The target is an anti-sigma factor antagonist from Bacillales, or possibly one domain of that protein.

Target sequence: MEQKTAALQVTEKDSYVILGFSGHLQYGSMEELKKRLQSILQKEDSSFILDMSKVQNIDSTGFGLIVNFAKKVSLKKEKIVIIIVDDFVRKLFSISQCDRIFPIVDSEAAAFKMLQHHVETELTVDEY

The binder is a nanobody, numbered sequentially along its chain rather than by an antibody scheme.

Starting design: QVQLVESGGGSVQPGESLRLSCQASGRTSSIFMYAWYRQAPGKQRELVARILDDDSIKYGDSAWGRFTISRDNTRNTVYLQMTSLNVEDTAVYYCNGVTADLSGGLLLIDYWGRGTQVTVSS

Predicted starting complex, target first:
């Protein structure tokens, strides 16, 4: 029987990090993911793209882990963009009103443009 | 605030059918998703089926076209119709209801029933 697990692929870029989530973000399968995210948050002062496009299932525990990470990044005044393509995952962010707080896009290209725009805006503000 | 009570479990032989019911009470209008999960001894809890407030449905791999989730809003009840049961379906089946906590934002709240045992043995 195939075991259902949560997986994370980390891709570092010059000015941001892509966190690619896959598999089953659910109770009982997330201890290693939680530990990795805590380590990343402590070590990185970076903007993040959270790519959820390969998530197969997610429950309230998995949702809470993602949102808590995003919240902590935002509290450090770093930028975050979330890639969501699945209608169910989008519904979770909508009903919780998280889509009013975190930028949500449907592709990596859109996420990059969102981060690039924020970086340019921030530099302009700092020059004034 | 929300209470969920499962019923309809029992012992059956392979190939038979069962219908599980989950009666919701309390602030049921705040529930945007109902689901059935199951957990066999020594295994992780797994999704069997879920239904959203817009009636969109997803089945877990274990349902394999044999199970149907439905709901009756007039009775605040969610059903799991199980057919062609086999020994691997033996588990405790749990009803799950999910709400959003809007007072602090950003949280989903799970409510769980105590579970109902389904045993399939020859």
């Amino acid at each position: 029987m195939e075991q259902k697990t949560a997986a994370l692929q980390v891709t570092e870029k010059d000015s941001y990090v892509i966190l690619g989530f896959s598999g089953h973000l659910q109770y009982g399968s997330m201890e290693e993911l939680k530990k990795r995210l805590q380590s990343i948050l402590q070590k990185e002062d970076s903007s993040f793209i959270l790519d959820m496009s390969k998530v197969q299932n997610i429950d309230s525990t998995g949702f809470g882990l993602i949102v808590n990470f995003a919240k902590k990044v935002s509290l450090k005044k770093e930028k975050i963009v979330i890639i969501i393509v699945d209608d169910f995952v989008r519904k979770l962010f909508s009903i919780s009103q998280c889509d009013r707080i975190f930028p949500i896009v449907d592709s990596e290209a859109a996420a990059f443009k969102m981060l690039q725009h924020h970086v340019e805006t921030e530099l302009t503000v700092d020059e004034y | 605030q929300v209470q969920l009570v499962e019923s309809g479990g029992g012992s059956v032989q392979p190939g038979e059918s069962l219908r599980l019911s989950c009666q919701a009470s309390g602030r049921t209008s705040s529930i945007f998703m109902y689901a059935w999960y199951r957990q066999a001894p020594g295994k992780q809890r797994e999704l069997v089926a879920r239904i959203l407030d817009d009636d969109s449905i997803k089945y877990g791999d274990s349902a394999w076209g044999r199970f149907t989730i439905s709901r009756d809003n007039t009775r605040n009840t969610v059903y799991l119709q199980m057919t062609s049961l086999n020994v691997e379906d033996t588990a405790v089946y749990y009803c799950n209801g999910v709400t959003a906590d809007l007072s602090g934002g950003l949280l989903l709240i799970d409510y769980w029933g105590r579970g109902t045992q389904v045993t399939v043995s020859s």

The site on the target combines helical residues, including Ser60, Phe63, Val67, Phe88, Lys91, Leu92 and Ile95, with loop residues such as Gln56 through Asp59. All structures and binding effects here are computed, not measured. Each candidate is made from the current lead and compared with it, beginning with the starting design.

What happens with valine in place of Leu52, in the binder's CDR2?

Prediction: The candidate outperforms in silico and becomes the current lead. Leucine packs on the target's Phe88, while valine touches both Phe88 and Lys91. Elsewhere, binder Leu108 gains target Leu92, and binder Arg50 loses its hydrogen bond to target Asn57. A compact, nonpolar side chain may sit more comfortably against this helix.

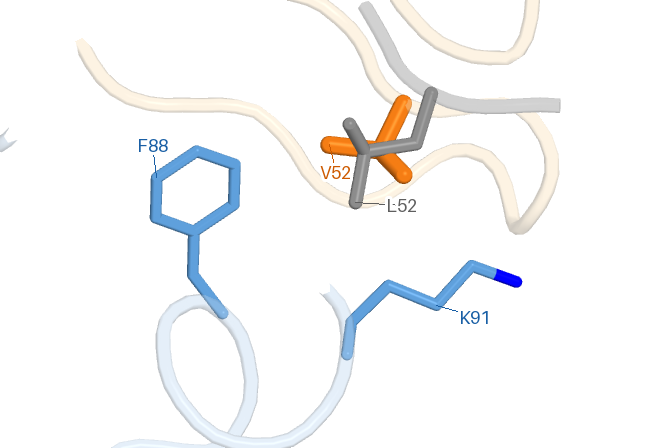
Valine in place of Leu52 beside target Phe88 and Lys91, with the old side chain gray, the new one orange and target residues blue. Only one of the repeated predictions is pictured each time, with dashes for its possible hydrogen bonds; the text follows the consensus of the predictions, so the two can differ.

What about glutamate in place of Arg50 together with asparagine in place of Lys58, both in CDR2?

Prediction: Binding is about the same, and the current lead stays. Glutamate, like arginine, packs on target Phe88. Asn58 trades lysine's hydrogen bond to the target's Gln56 backbone for one to Asn57, and also touches Phe88. The pose shifts, with gains and losses that may cancel.

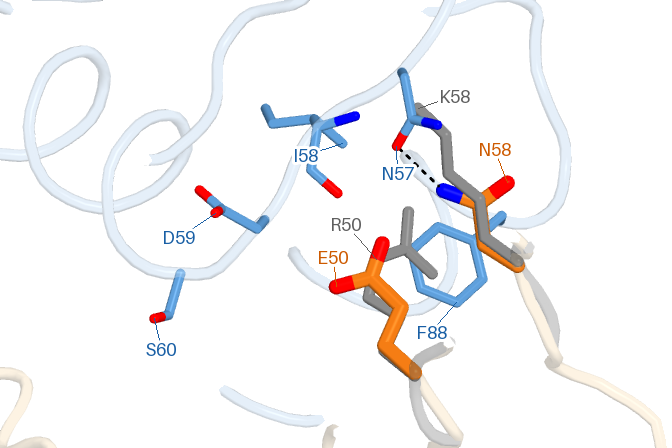
Glutamate in place of Arg50 and asparagine in place of Lys58 near target Asn57 and Phe88, with the old binder laid onto the new pose.

How does CDR2 take asparagine in place of Arg50 along with lysine in place of Ser56?

Prediction: The pair is expected to help, and both substitutions carry forward. Asn50 keeps arginine's contact with target Phe88 and adds a hydrogen bond to the Ile58 backbone. Serine has no steady contact, whereas the longer lysine lies against target Phe88 and Lys91. As the pose shifts, binder Phe32 gains target Phe63 and Ser96, and binder Met33 moves from Phe88 to Ser60. This comparison cannot divide the credit between the substitutions.

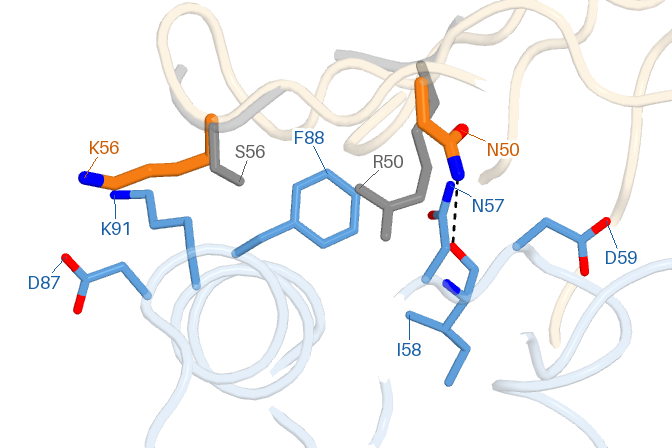
Asparagine in place of Arg50 and lysine in place of Ser56 near target Ile58, Phe88 and Lys91, with the old binder laid onto the new pose.

What does tyrosine in place of Phe32 do in CDR1?

Prediction: It is predicted to weaken binding, so Phe32 stays. Both rings pack on the target's Phe63, Leu92, Ile95 and Ser96, so the contacts do not explain the difference. Burying a hydroxyl in this largely nonpolar patch may carry a cost.

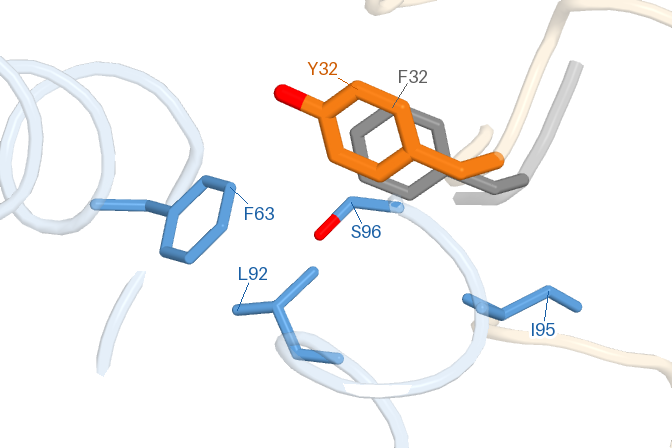
Tyrosine in place of Phe32 among target Phe63, Leu92, Ile95 and Ser96.

And phenylalanine in place of Leu106, in CDR3?

Prediction: This is a better predicted binder, and it becomes the current lead. Leucine packs on target Val67 and Cys98, and its backbone hydrogen-bonds to Lys71. Phenylalanine keeps all of that and adds Phe63, Ser96 and Ile101. The broad ring probably fills this hydrophobic patch more completely.

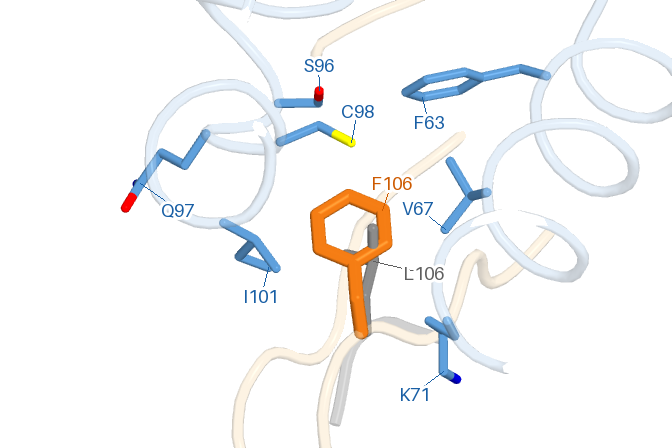
Phenylalanine in place of Leu106 among target Phe63, Val67, Lys71, Ser96, Cys98 and Ile101.

What follows from valine in place of Ala100, also in CDR3?

Prediction: Computed binding hardly moves, and alanine is retained. Either side chain only grazes target Ser96, so the extra methyl groups seem to find little to hold.

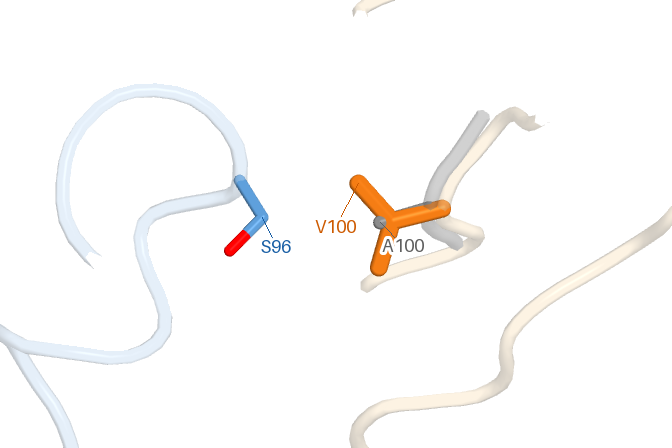
Valine in place of Ala100 near target Ser96.

How does phenylalanine in place of Val52 fare?

Prediction: It underperforms badly in silico and is dropped. The ring keeps target Phe88 and Lys91 but exchanges Leu92 for Ile95. Binder Asp54 gains a salt bridge to Lys91, yet in CDR1 Phe32 loses target Phe63 and Ser96, and Met33 leaves Ser60 for Phe88. Bulk at this position appears to unsettle the neighbouring loop's fit.

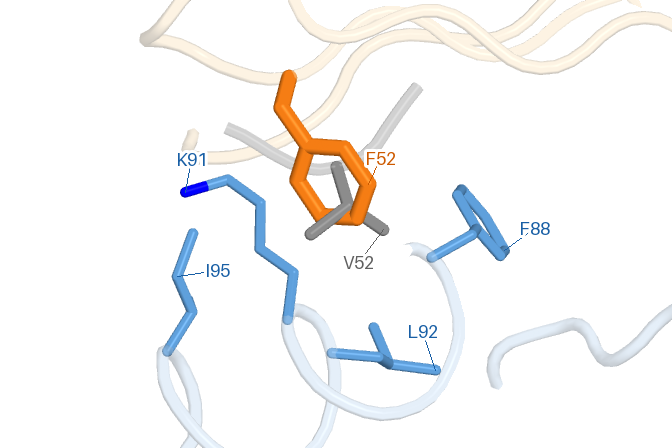
Phenylalanine in place of Val52 beside target Phe88, Lys91, Leu92 and Ile95.

What about valine in place of Met33, in CDR1?

Prediction: The candidate is predicted to bind far worse, so methionine stays. Methionine touches target Asp59, Ser60 and Leu92, while valine meets only Phe88. The pose shifts, binder Phe32 loses target Phe63 and Ser96, and framework Tyr37 loses its hydrogen bond to target Asp59. Methionine's length and flexibility probably let it span a gap that valine cannot.

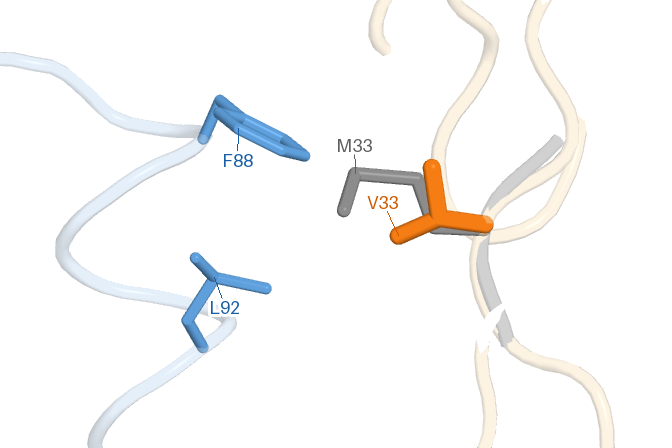
Valine in place of Met33 near target Phe88 and Leu92, with the old binder laid onto the new pose.

What happens with arginine in place of Asn50, restoring the binder's original residue?

Prediction: The reversal is expected to hurt greatly and is not kept. Arginine still packs on target Phe88 but lacks the hydrogen bond to the Ile58 backbone. The pose shifts, and CDR1 loses target Phe63, Ser96 and Ser60. This isolates Asn50 as important to the current lead, though it leaves the contribution of binder Lys56 open.

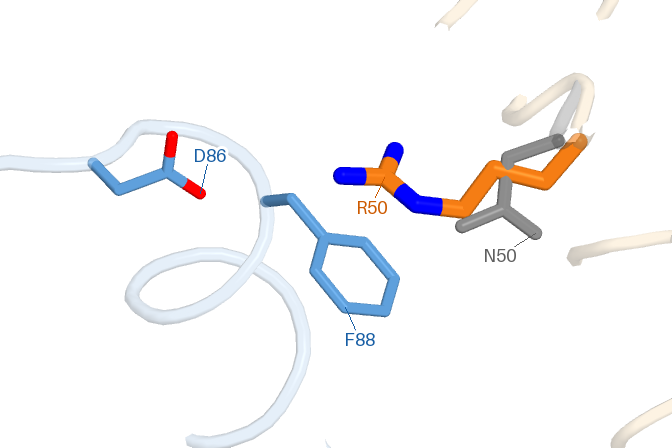
Arginine in place of Asn50 near target Asp86 and Phe88, with the old binder laid onto the new pose.

And tyrosine in place of Asn50?

Prediction: This is a much poorer predicted binder, and asparagine remains. Tyrosine keeps the Ile58 backbone bond and the Phe88 contact, adds a hydrogen bond to target Asn57, and packs on Ile58 and Asp59. However, framework Tyr37 and Leu47 stop packing on target Asp59, and Leu47 also loses Gln26. The ring may win its contacts by crowding out its neighbours.

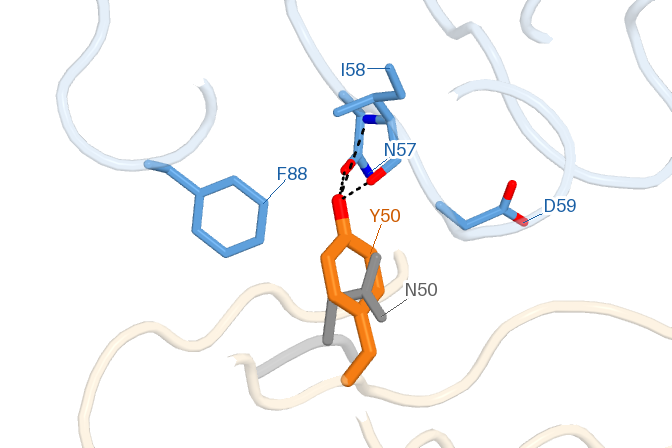
Tyrosine in place of Asn50 beside target Asn57, Ile58, Asp59 and Phe88.

How does CDR3 respond to tyrosine in place of Leu102 plus isoleucine in place of Asp110?

Prediction: Together they are predicted to weaken binding, and neither is kept. Tyr102 retains leucine's packing on target Gln97 and adds a hydrogen bond to the Ser96 backbone. Ile110 touches target Ser60 but cannot hydrogen-bond to it as aspartate does. That lost bond could be the cost, but neither substitution is tested alone.

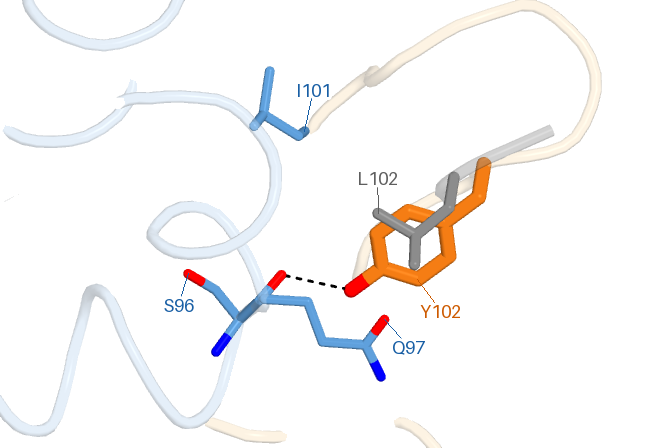
Tyrosine in place of Leu102 near target Ser96, Gln97 and Ile101.

What does aspartate in place of Val52 bring?

Prediction: The candidate falls far behind in silico, so valine stays. Aspartate forms a salt bridge with target Lys91, as does binder Asp54, but valine's packing on Phe88, Lys91 and Leu92 disappears. The pose shifts, and CDR1 again loses target Phe63, Ser96 and Ser60. Charge pairing seems a poor exchange for a snug nonpolar fit here.

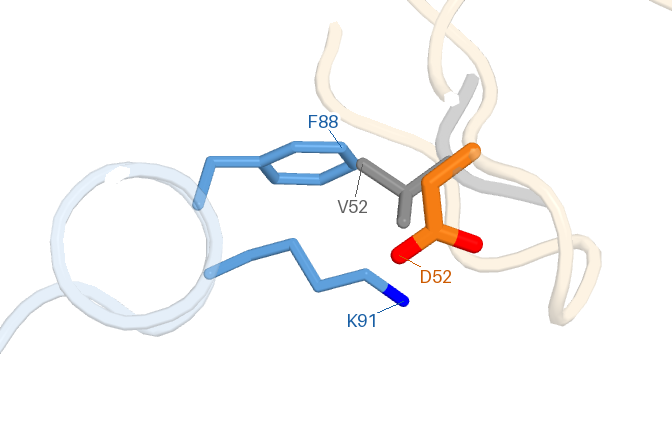
Aspartate in place of Val52 near target Phe88 and Lys91, with the old binder laid onto the new pose.

What about lysine in place of Leu108, in CDR3?

Prediction: It is expected to hurt severely and is set aside. Leucine packs on target Phe63, but with lysine the complex cannot be modelled reliably, so its contacts are unknown. A charge may be unwelcome against this nonpolar surface.

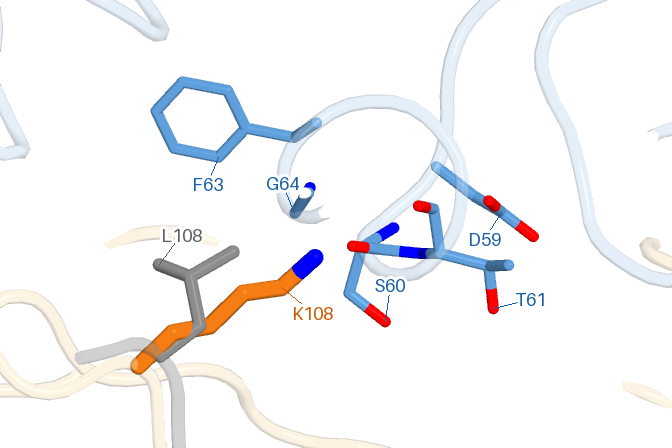
Lysine in place of Leu108 near target Ser60, Phe63 and Gly64, with the variant laid onto the earlier design's pose.

How does alanine in place of Leu108 compare?

Prediction: Modelled binding is much weaker, and leucine stays. Alanine loses target Phe63 and makes no lasting contact. Binder Phe106 also loses target Ile101, and binder Leu47 loses Asp59. A methyl group is probably too short to fill the space.

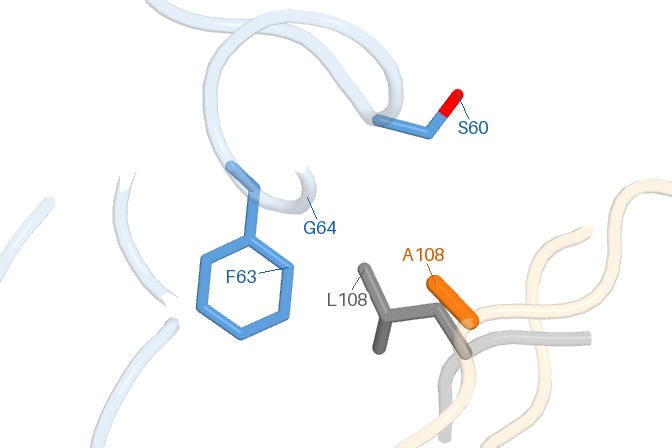
Alanine in place of Leu108 near target Ser60, Phe63 and Gly64.

And tryptophan in place of Leu108?

Prediction: This candidate is predicted to bind far worse, leaving the current lead unchanged. Tryptophan packs on target Gly64, Val67 and Asn68 instead of Phe63, while binder Leu102 gains target Ile101. Taken with lysine and alanine, this suggests that the position needs a medium-sized hydrophobic side chain resting on Phe63.

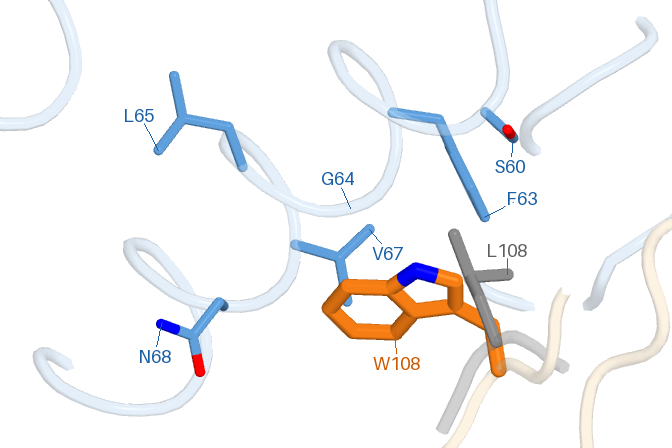
Tryptophan in place of Leu108 near target Phe63, Gly64, Val67 and Asn68.

The best design overall carries Asn50, Val52, Lys56 and Phe106. It is predicted to bind far better than the starting design, and its interface is modelled with confidence.

Final design: QVQLVESGGGSVQPGESLRLSCQASGRTSSIFMYAWYRQAPGKQRELVANIVDDDKIKYGDSAWGRFTISRDNTRNTVYLQMTSLNVEDTAVYYCNGVTADLSGGFLLIDYWGRGTQVTVSS

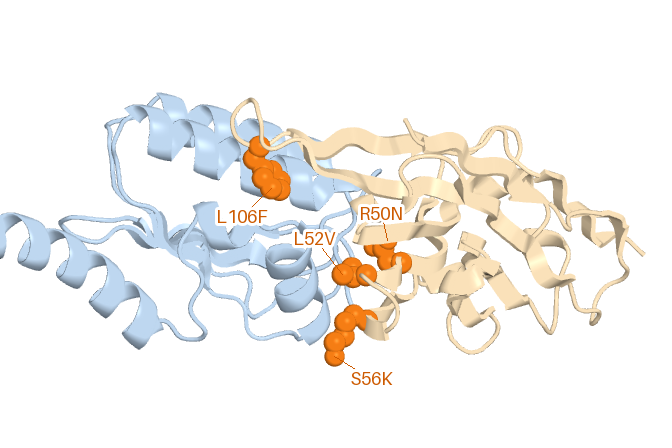
The whole final complex, with the target pale blue, the binder pale orange and the side chains that differ from the start as orange spheres.

So what does this target want from a binder? The predictions favor well-fitted nonpolar side chains on its helices: Phe32 against target Phe63, Leu92 and Ile95; a long Met33 reaching Ser60 and Leu92; a compact Val52 against Phe88, Lys91 and Leu92; an aromatic Phe106 over Phe63, Val67, Cys98 and Ile101; and a medium-sized Leu108 on Phe63. At the target's loop, they favor a small, polar Asn50 bonding to the Ile58 backbone, leaving room for framework Tyr37 and Leu47 at target Asp59. Binder Lys56 and Asp110 belong to the favored design, though their separate worth is untested.

The predictions disfavor a hydroxyl on the ring at binder position 32, valine at 33, arginine or tyrosine at 50, bulk or negative charge at 52, and a charged, tiny or oversized side chain at 108. An added hydrogen bond or salt bridge is not expected to pay when the packing around it is lost.